Designing a minibinder for the acyl-CoA thioesterase FadM

The target, FadM from Dyadobacter: MLSFVKEKDRFDFSMPLDINWSLLFSLNYAKEEAFGRLMKQGRLFYLIRKFKGKWKQMAFFEQETRLEVHHPLQFPEPARIFVRITEVEEKGFTMECMILSLINNVETVLSIAKTKMLLCDYEGNRVESLQEELQLCH

The starting binder: MVRVYYVKKNYKLLSNTEKRKQILEELEEVKEILEIFLKNAGSDDEVYRENFDEVSVTLDLVEEILQYLQDKFKEEEE

Structure prediction before any mutation:
């Protein structure tokens, strides 16, 4: 899907990304690792807004991520991440992230990730009592 | 050209010690991300301005949870 700009309407949250260019250069991160770290930033802020004080009772485990890289990050261009929940399951949910940046003044998708999140308490046990809250996140 | 990558963590195979370590590592990373966000408080983006207070409260909460878990896990390892 090369023309992803219309897909922005599918997302209920976005924010500018805080890209640490010096860290990316000094650690010689592979492209997928750099995007993975940025995706985690976006997911975190989404979850903070959605669950607020409920963070006291639960942890979010990243069980599985399918990451697509369409274009590399281009220093020093800023990027914006879009985040949503796409599926709610009995013991978790799936989050989708899309990172956009300007390439030659054209808004372009750099990366897309779909991450299965598992809900656990802070002892590492699965949390079953929050399924009602996950349904409301639809 | 689109490159596709898969990352999978097999949570069921983690021992209790490994699960605890991962929980602490995740919370430390969350703490770092929130601290960086608060340092950017002068950003013009509305998301930064509107969420500053909520992020500040969340950082305090994460620090409390970290301290609690570190103490609890240390006590249980005796």
């Amino acid at each position: 899907m090369l023309s992803f700009v219309k897909e922005k309407d599918r997302f209920d949250f976005s924010m500018p990304l805080d890209i640490n260019w010096s860290l990316l250069f000094s650690l010689n991160y592979a492209k997928e690792e750099a995007f993975g770290r940025l995706m985690k930033q976006g997911r975190l802020f989404y979850l903070i807004r959605k669950f607020k004080g409920k963070w006291k009772q639960m942890a979010f485990f990243e069980q599985e991520t399918r990451l697509e890289v369409h274009h590399p990050l281009q220093f020093p261009e800023p990027a914006r991440i879009f985040v949503r929940i796409t599926e709610v399951e009995e013991k978790g949910f799936t989050m989708e992230c899309m990172i956009l940046s300007l390439i030659n003044n054209v808004e372009t998708v750099l990366s897309i990730a779909k991450t299965k999140m598992l809900l656990c308490d802070y002892e590492g046990n699965r949390v079953e009592s929050l399924q009602e809250e996950l349904q409301l996140c639809h | 050209m689109v490159r596709v990558y898969y990352v999978k963590k097999n949570y069921k195979l983690l021992s209790n010690t490994e699960k605890r370590k991962q929980i602490l590592e995740e919370l430390e990373e969350v703490k770092e991300i929130l601290e960086i966000f608060l340092k950017n408080a002068g950003s013009d983006d509305e998301v930064y301005r509107e969420n500053f207070d909520e992020v500040s409260v969340t950082l305090d909460l994460v620090e409390e949870i970290l301290q609690y878990l570190q103490d609890k896990f240390k006590e249980e390892e005796e």

All structures and binding effects here are computed predictions that experiments would have to confirm.

What does V2->G + Y6->I + L61->E do to the starting binder, the first reference? The set is predicted to be tolerated, and the reference stays. On the binder's strand, G2 hydrogen-bonds to target H70 through its backbone, while I6 gives up tyrosine's hydrogen bond to target R66. In the second helix, E61 touches target K56 but loses leucine's contact with W55.

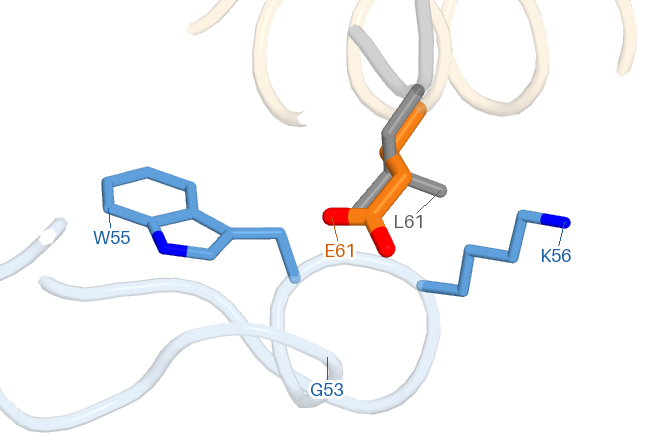
L61->E beside target G53, W55 and K56, with the old side chain gray, the new one orange and the target blue. The close-ups each come from a single predicted structure, whose polar contacts are dashed; only those that persist from model to model count as bonds in the text.

How does M1->Q + D45->E compare? Predicted affinity holds steady. The binder's first residue only grazes the target either way. Loop residue 45 loses its contact with target P16 and its salt bridge to R80, suggesting that neither is essential.

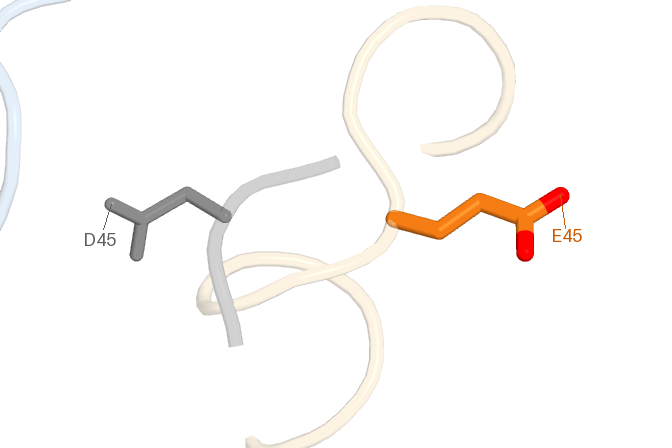
D45->E, with the old binder laid onto the new pose and no target residue close enough to draw.

What about Y5->F + Y6->D + L34->I? These changes are predicted to be tolerated. Binder F5 keeps tyrosine's contacts with target E32, L67 and V69, so the hydroxyl seems dispensable. D6 forms a salt bridge with target R66, and in the first helix, residue 34 trades target L44 and F45 for I48.

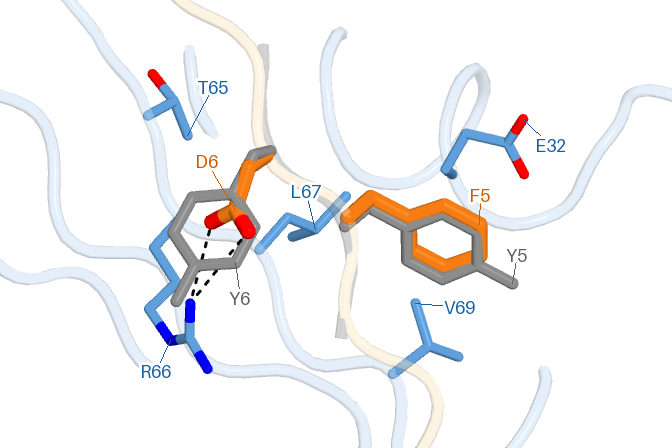
Y5->F and Y6->D with target E32, R66, L67 and V69.

What follows from V4->N + K12->D + Q22->Y? This is a better predicted binder and becomes the reference. Binder loop residue 12 had placed a positive charge near target R126, and aspartate turns that likely repulsion into a salt bridge. In the first helix, Y22 still lies against target F61 and adds a hydrogen bond to the E62 backbone, while N4 loses valine's contact with R66. Either new bond could contribute.

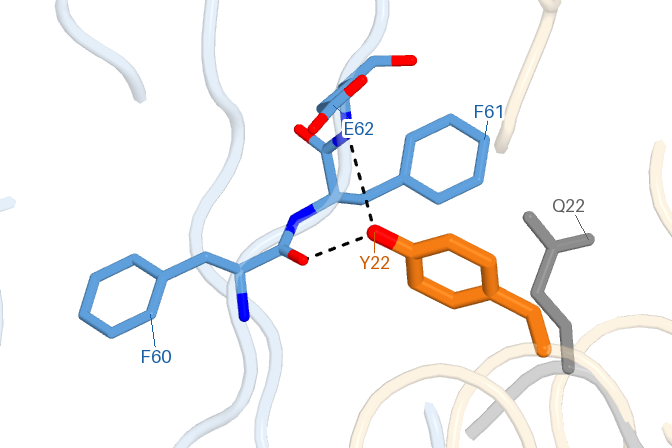
Q22->Y with target F60, F61 and E62.

Does V7->S + N40->K + K72->N alter the prediction? Expected affinity is about the same. Binder S7 loses a backbone hydrogen bond to target T65, and N72 loses the salt bridge to target E123. Binder K40 turns a hydrogen bond with target D18 into a salt bridge, which may compensate.

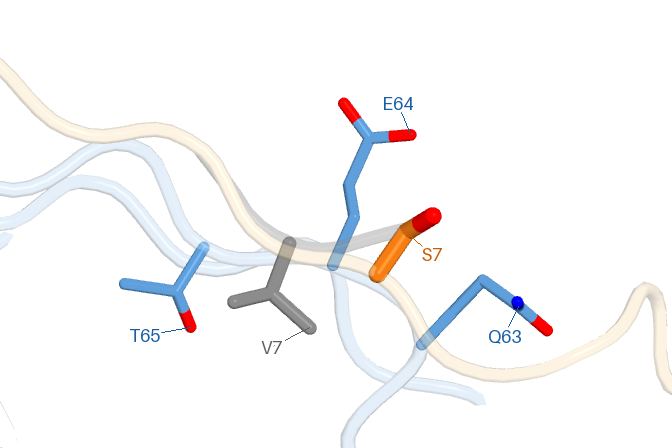
V7->S with target Q63, E64 and T65.

How does M1->N + Y5->V + Y11->W fare? It is predicted to be tolerated, leaving the reference in place. Binder V5 makes fewer contacts but keeps its backbone hydrogen bond to target L67, and residue 1 stays peripheral. In the loop, W11 reproduces tyrosine's contacts with target F61, L118, C120, G124 and R126, so either ring appears to fit.

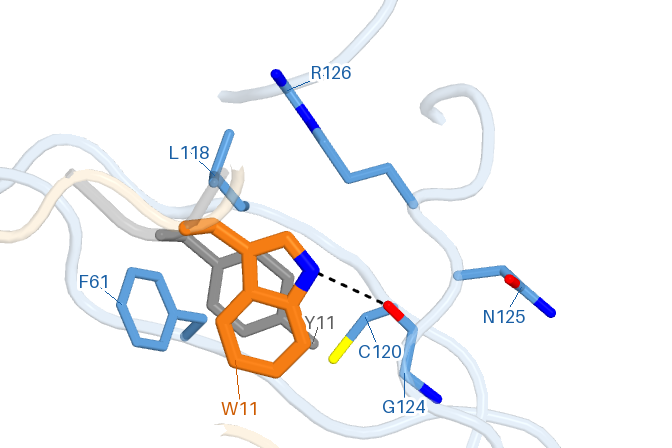
Y11->W with target F61, L118, C120, G124 and R126.

What happens with R3->Y + Y6->N + D45->F? Predicted affinity is essentially unchanged. Binder Y3 swaps a backbone hydrogen bond for contact with target E32 and V69. N6 loses tyrosine's hydrogen bond to target E64, and F45 on the binder finds no lasting partner. These positions seem permissive.

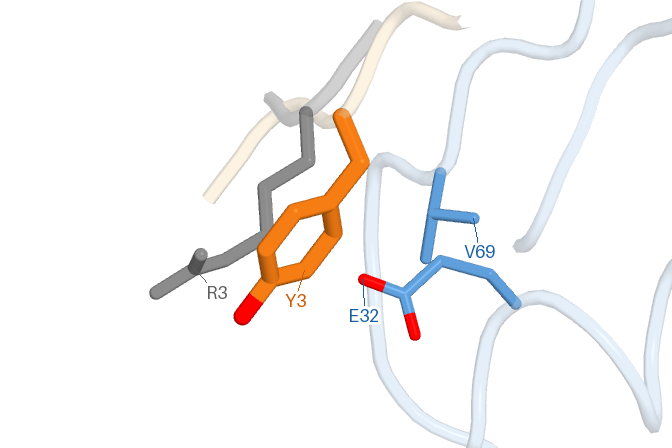
R3->Y with target E32 and V69.

What is the effect of K8->Y + D12->W + Y22->N? Predicted affinity falls, and the changes are dropped. Binder W12 touches target C120 and R126 but cannot form aspartate's salt bridge. N22 loses the hydrogen bond to the target E62 backbone, and Y8 loses contact with E64. Both bonds gained in trial 4 disappear, a plausible cause, though no change is isolated.

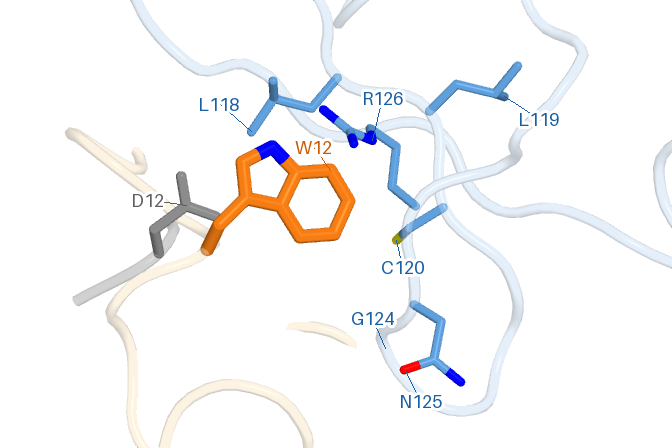
D12->W with target C120 and R126.

Where does Y6->F + V7->I + L27->V leave the design? Level with the reference in predicted affinity. Binder F6 still rests against target E64 and R66 without the hydroxyl's hydrogen bond, and I7 keeps the backbone pairing with T65. The shorter V27, in the first helix, only brushes target Y122, at no evident cost.

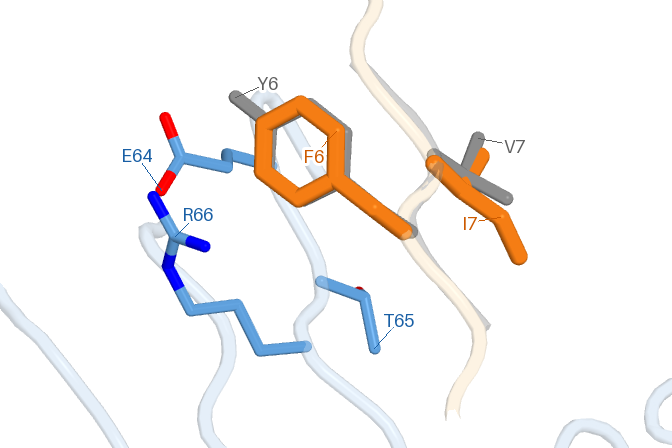
Y6->F and V7->I with target E64, T65 and R66.

How does Y11->E + K72->N turn out? It is predicted to be severely damaging. Binder E11 gains a salt bridge to target R126 but loses L118, C120 and the hydrogen bond to the G124 backbone. N72 again gives up target E123, but that was tolerated in trial 5, which points to position 11. A charge is probably a poor substitute for a ring on this largely nonpolar patch.

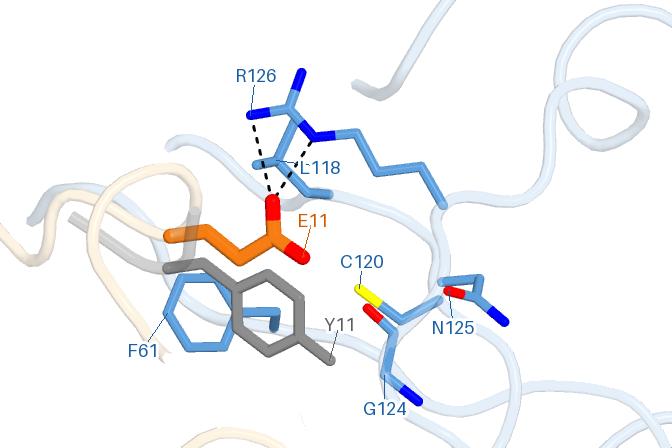
Y11->E with target F61, L118, C120, G124 and R126.

What comes of E29->D + L61->E? The pair is expected to enhance affinity and is carried forward. In the binder's first helix, D29 keeps the salt bridge to target K40. E61 adds one to target K56 and also touches W55. Pairing with that lysine may help, but the same change made no such bridge in trial 1, and the shorter D29 could share the credit.

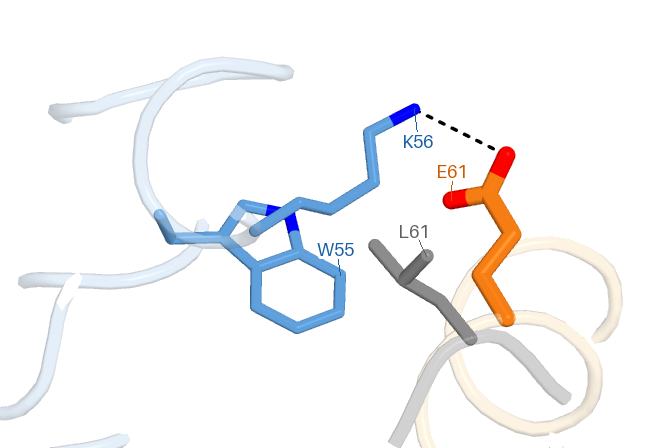
L61->E with target W55 and K56.

What does Y11->W + I36->V bring? Predicted affinity rises, making this the new reference. Binder W11 retains target F61, C120 and the hydrogen bond to G124, though not L118 or R126. V36 touches target D18 as isoleucine did. The contacts do not explain the gain, and tryptophan brought no net benefit among the changes of trial 6.

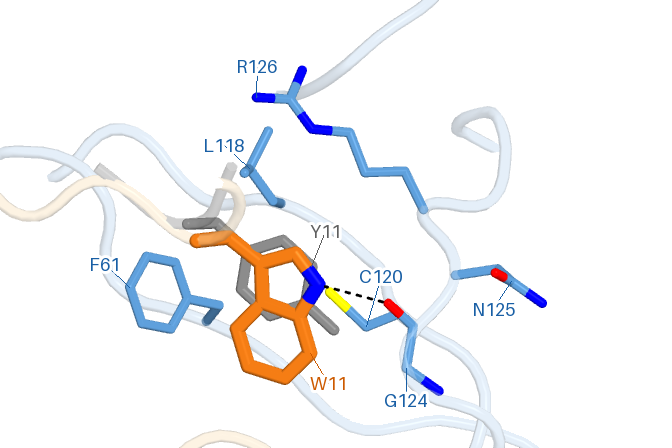
Y11->W with target F61, C120, G124 and nearby residues.

How does Y6->F + E26->A perform? It is a poorer predicted binder. Binder F6 loses its hydrogen bond to target E64, as was tolerated in trial 9, so suspicion falls on position 26 in the first helix. Glutamate there lies against target L44, A59 and F60 and hydrogen-bonds to the F60 backbone, whereas alanine scarcely reaches them.

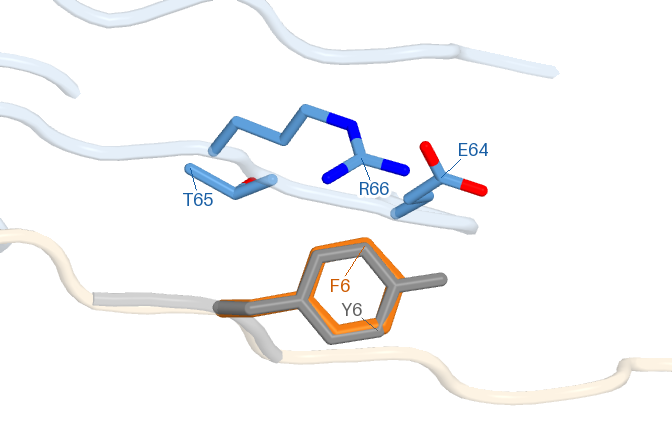
Y6->F with target E64, T65 and R66.

What results from E26->K + L27->R + L69->K? The set is expected to reduce affinity sharply. Binder K26 hydrogen-bonds to the target backbone at A59 and F60, R27 finds no stable partner, and K69 in the second helix trades target Y122 for a salt bridge to E123. Binder W11 also loses target C120 and G124. Added positive charge may suit this aromatic region poorly and unsettle the loop.

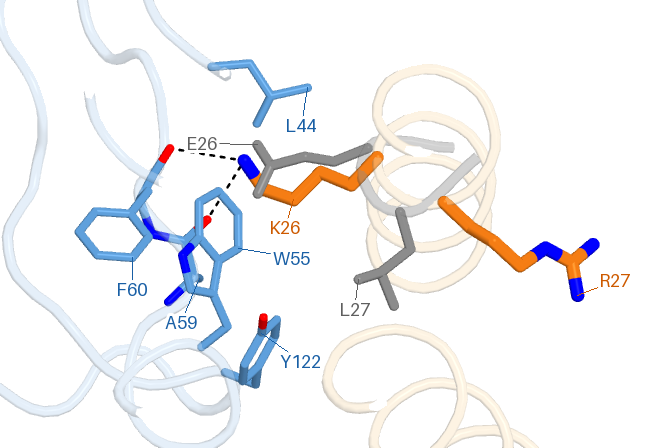
E26->K and L27->R with target W55, A59, F60 and Y122.

What is the outcome of Y5->M + W11->S? Predicted affinity falls steeply. Binder M5 loses the backbone hydrogen bond to target L67, and S11 makes no lasting target contact. Position 5 has accepted a smaller residue before, so the missing ring at 11 is the likelier cause, echoing trial 10.

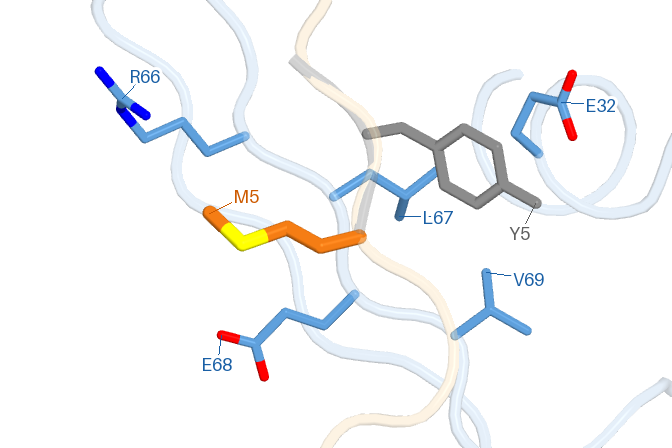
Y5->M with target E32, R66, L67, E68 and V69.

What can be expected of V2->N + E26->W? The pair is predicted to be damaging. Binder N2 loses contact with target H70. W26 still meets target L44, A59 and F60 but lacks the hydrogen bond to F60. Bulk apparently cannot replace glutamate's polar group, although position 2 may contribute to the loss.

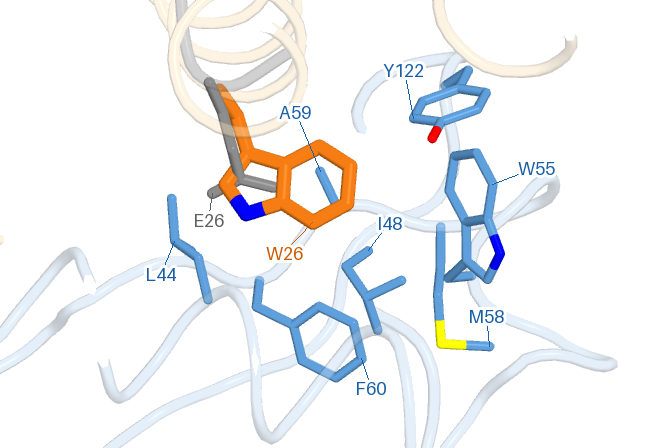
E26->W with target L44, A59, F60 and their neighbours.

How does Y5->V + Y22->Q + N51->L measure up? It is predicted to be advantageous and becomes the reference. In the binder's second helix, L51 exchanges a hydrogen bond to target R49 for nonpolar contact with M15 and F45. The strand slides by one residue, moving position 5 from target E32, L67 and V69 to E64 and R66. Q22 gives up hydrogen bonds to the target F60 and E62 backbone, so tyrosine is not required there. The leucine or the shifted strand could explain the gain.

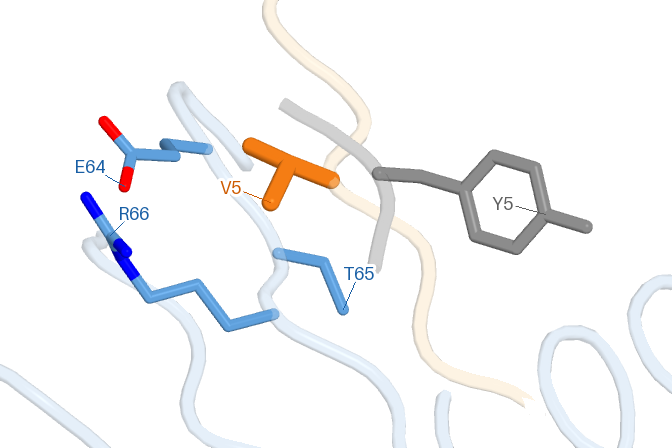
Y5->V with target E64, T65 and R66, the old binder laid onto the new pose.

What does R3->K + V47->D + T58->Q do? It yields a far poorer predicted binder. Binder K3 moves its salt bridge from target E68 to E32. In the second helix, Q58 adds hydrogen bonds to target I48 and W55, while D47 leaves target F13 and M15 for a salt bridge to R80. Putting charge at that nonpolar site is a plausible cause, though crowding by Q58 cannot be excluded.

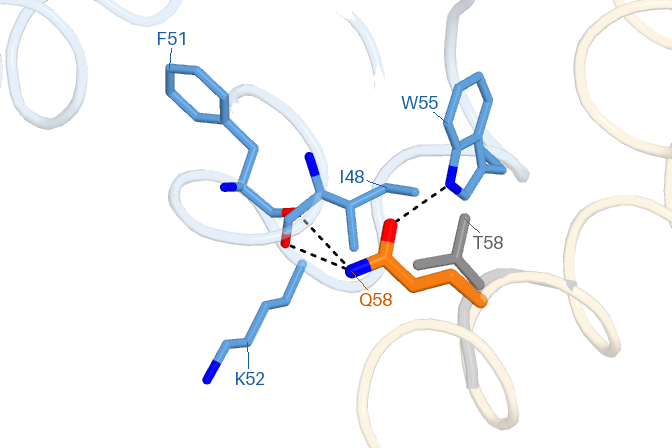
T58->Q with target I48, F51, K52 and W55.

The best design is that of trial 17, a far better predicted binder than the start, with a confidently modelled interface. It carries V4->N + Y5->V + Y11->W + K12->D + E29->D + I36->V + N51->L + L61->E, with position 22 back at glutamine.

The final binder: MVRNVYVKKNWDLLSNTEKRKQILEELEDVKEILEVFLKNAGSDDEVYRELFDEVSVTLDEVEEILQYLQDKFKEEEE

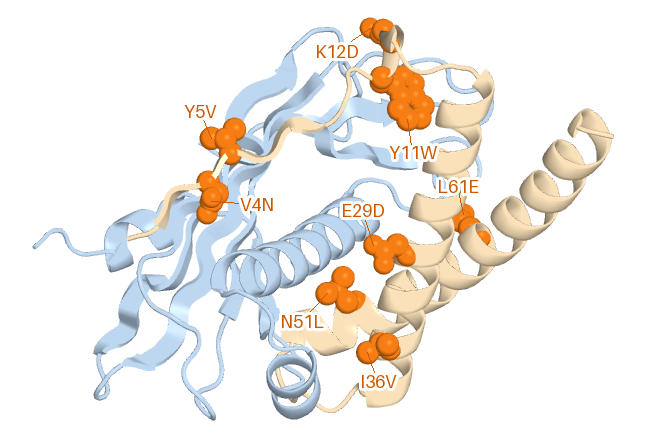
The final complex, with the target pale blue, the binder pale orange and side chains that differ from the start as orange spheres.

For this target, the predictions most clearly favor a large aromatic residue at binder position 11, against target F61, L118, C120 and G124. They also favor acidic binder residues facing target positive charges: D12 at R126, E26 and D29 at K40, and E61 at K56. Nonpolar binder residues cover the hydrophobic surfaces, with V47 and L51 near target F13, M15 and F45, positions 30, 33 and 34 around L44, and I23, L27 and L69 at Y122. The binder's strand pairs by its backbone with target Q63 to V69 and accepts varied side chains.

The predictions argue against a small or charged residue at binder position 11, replacing E26, positive charges at 27 and 69, and aspartate at 47. Because every trial combines changes, each of these preferences remains an inference.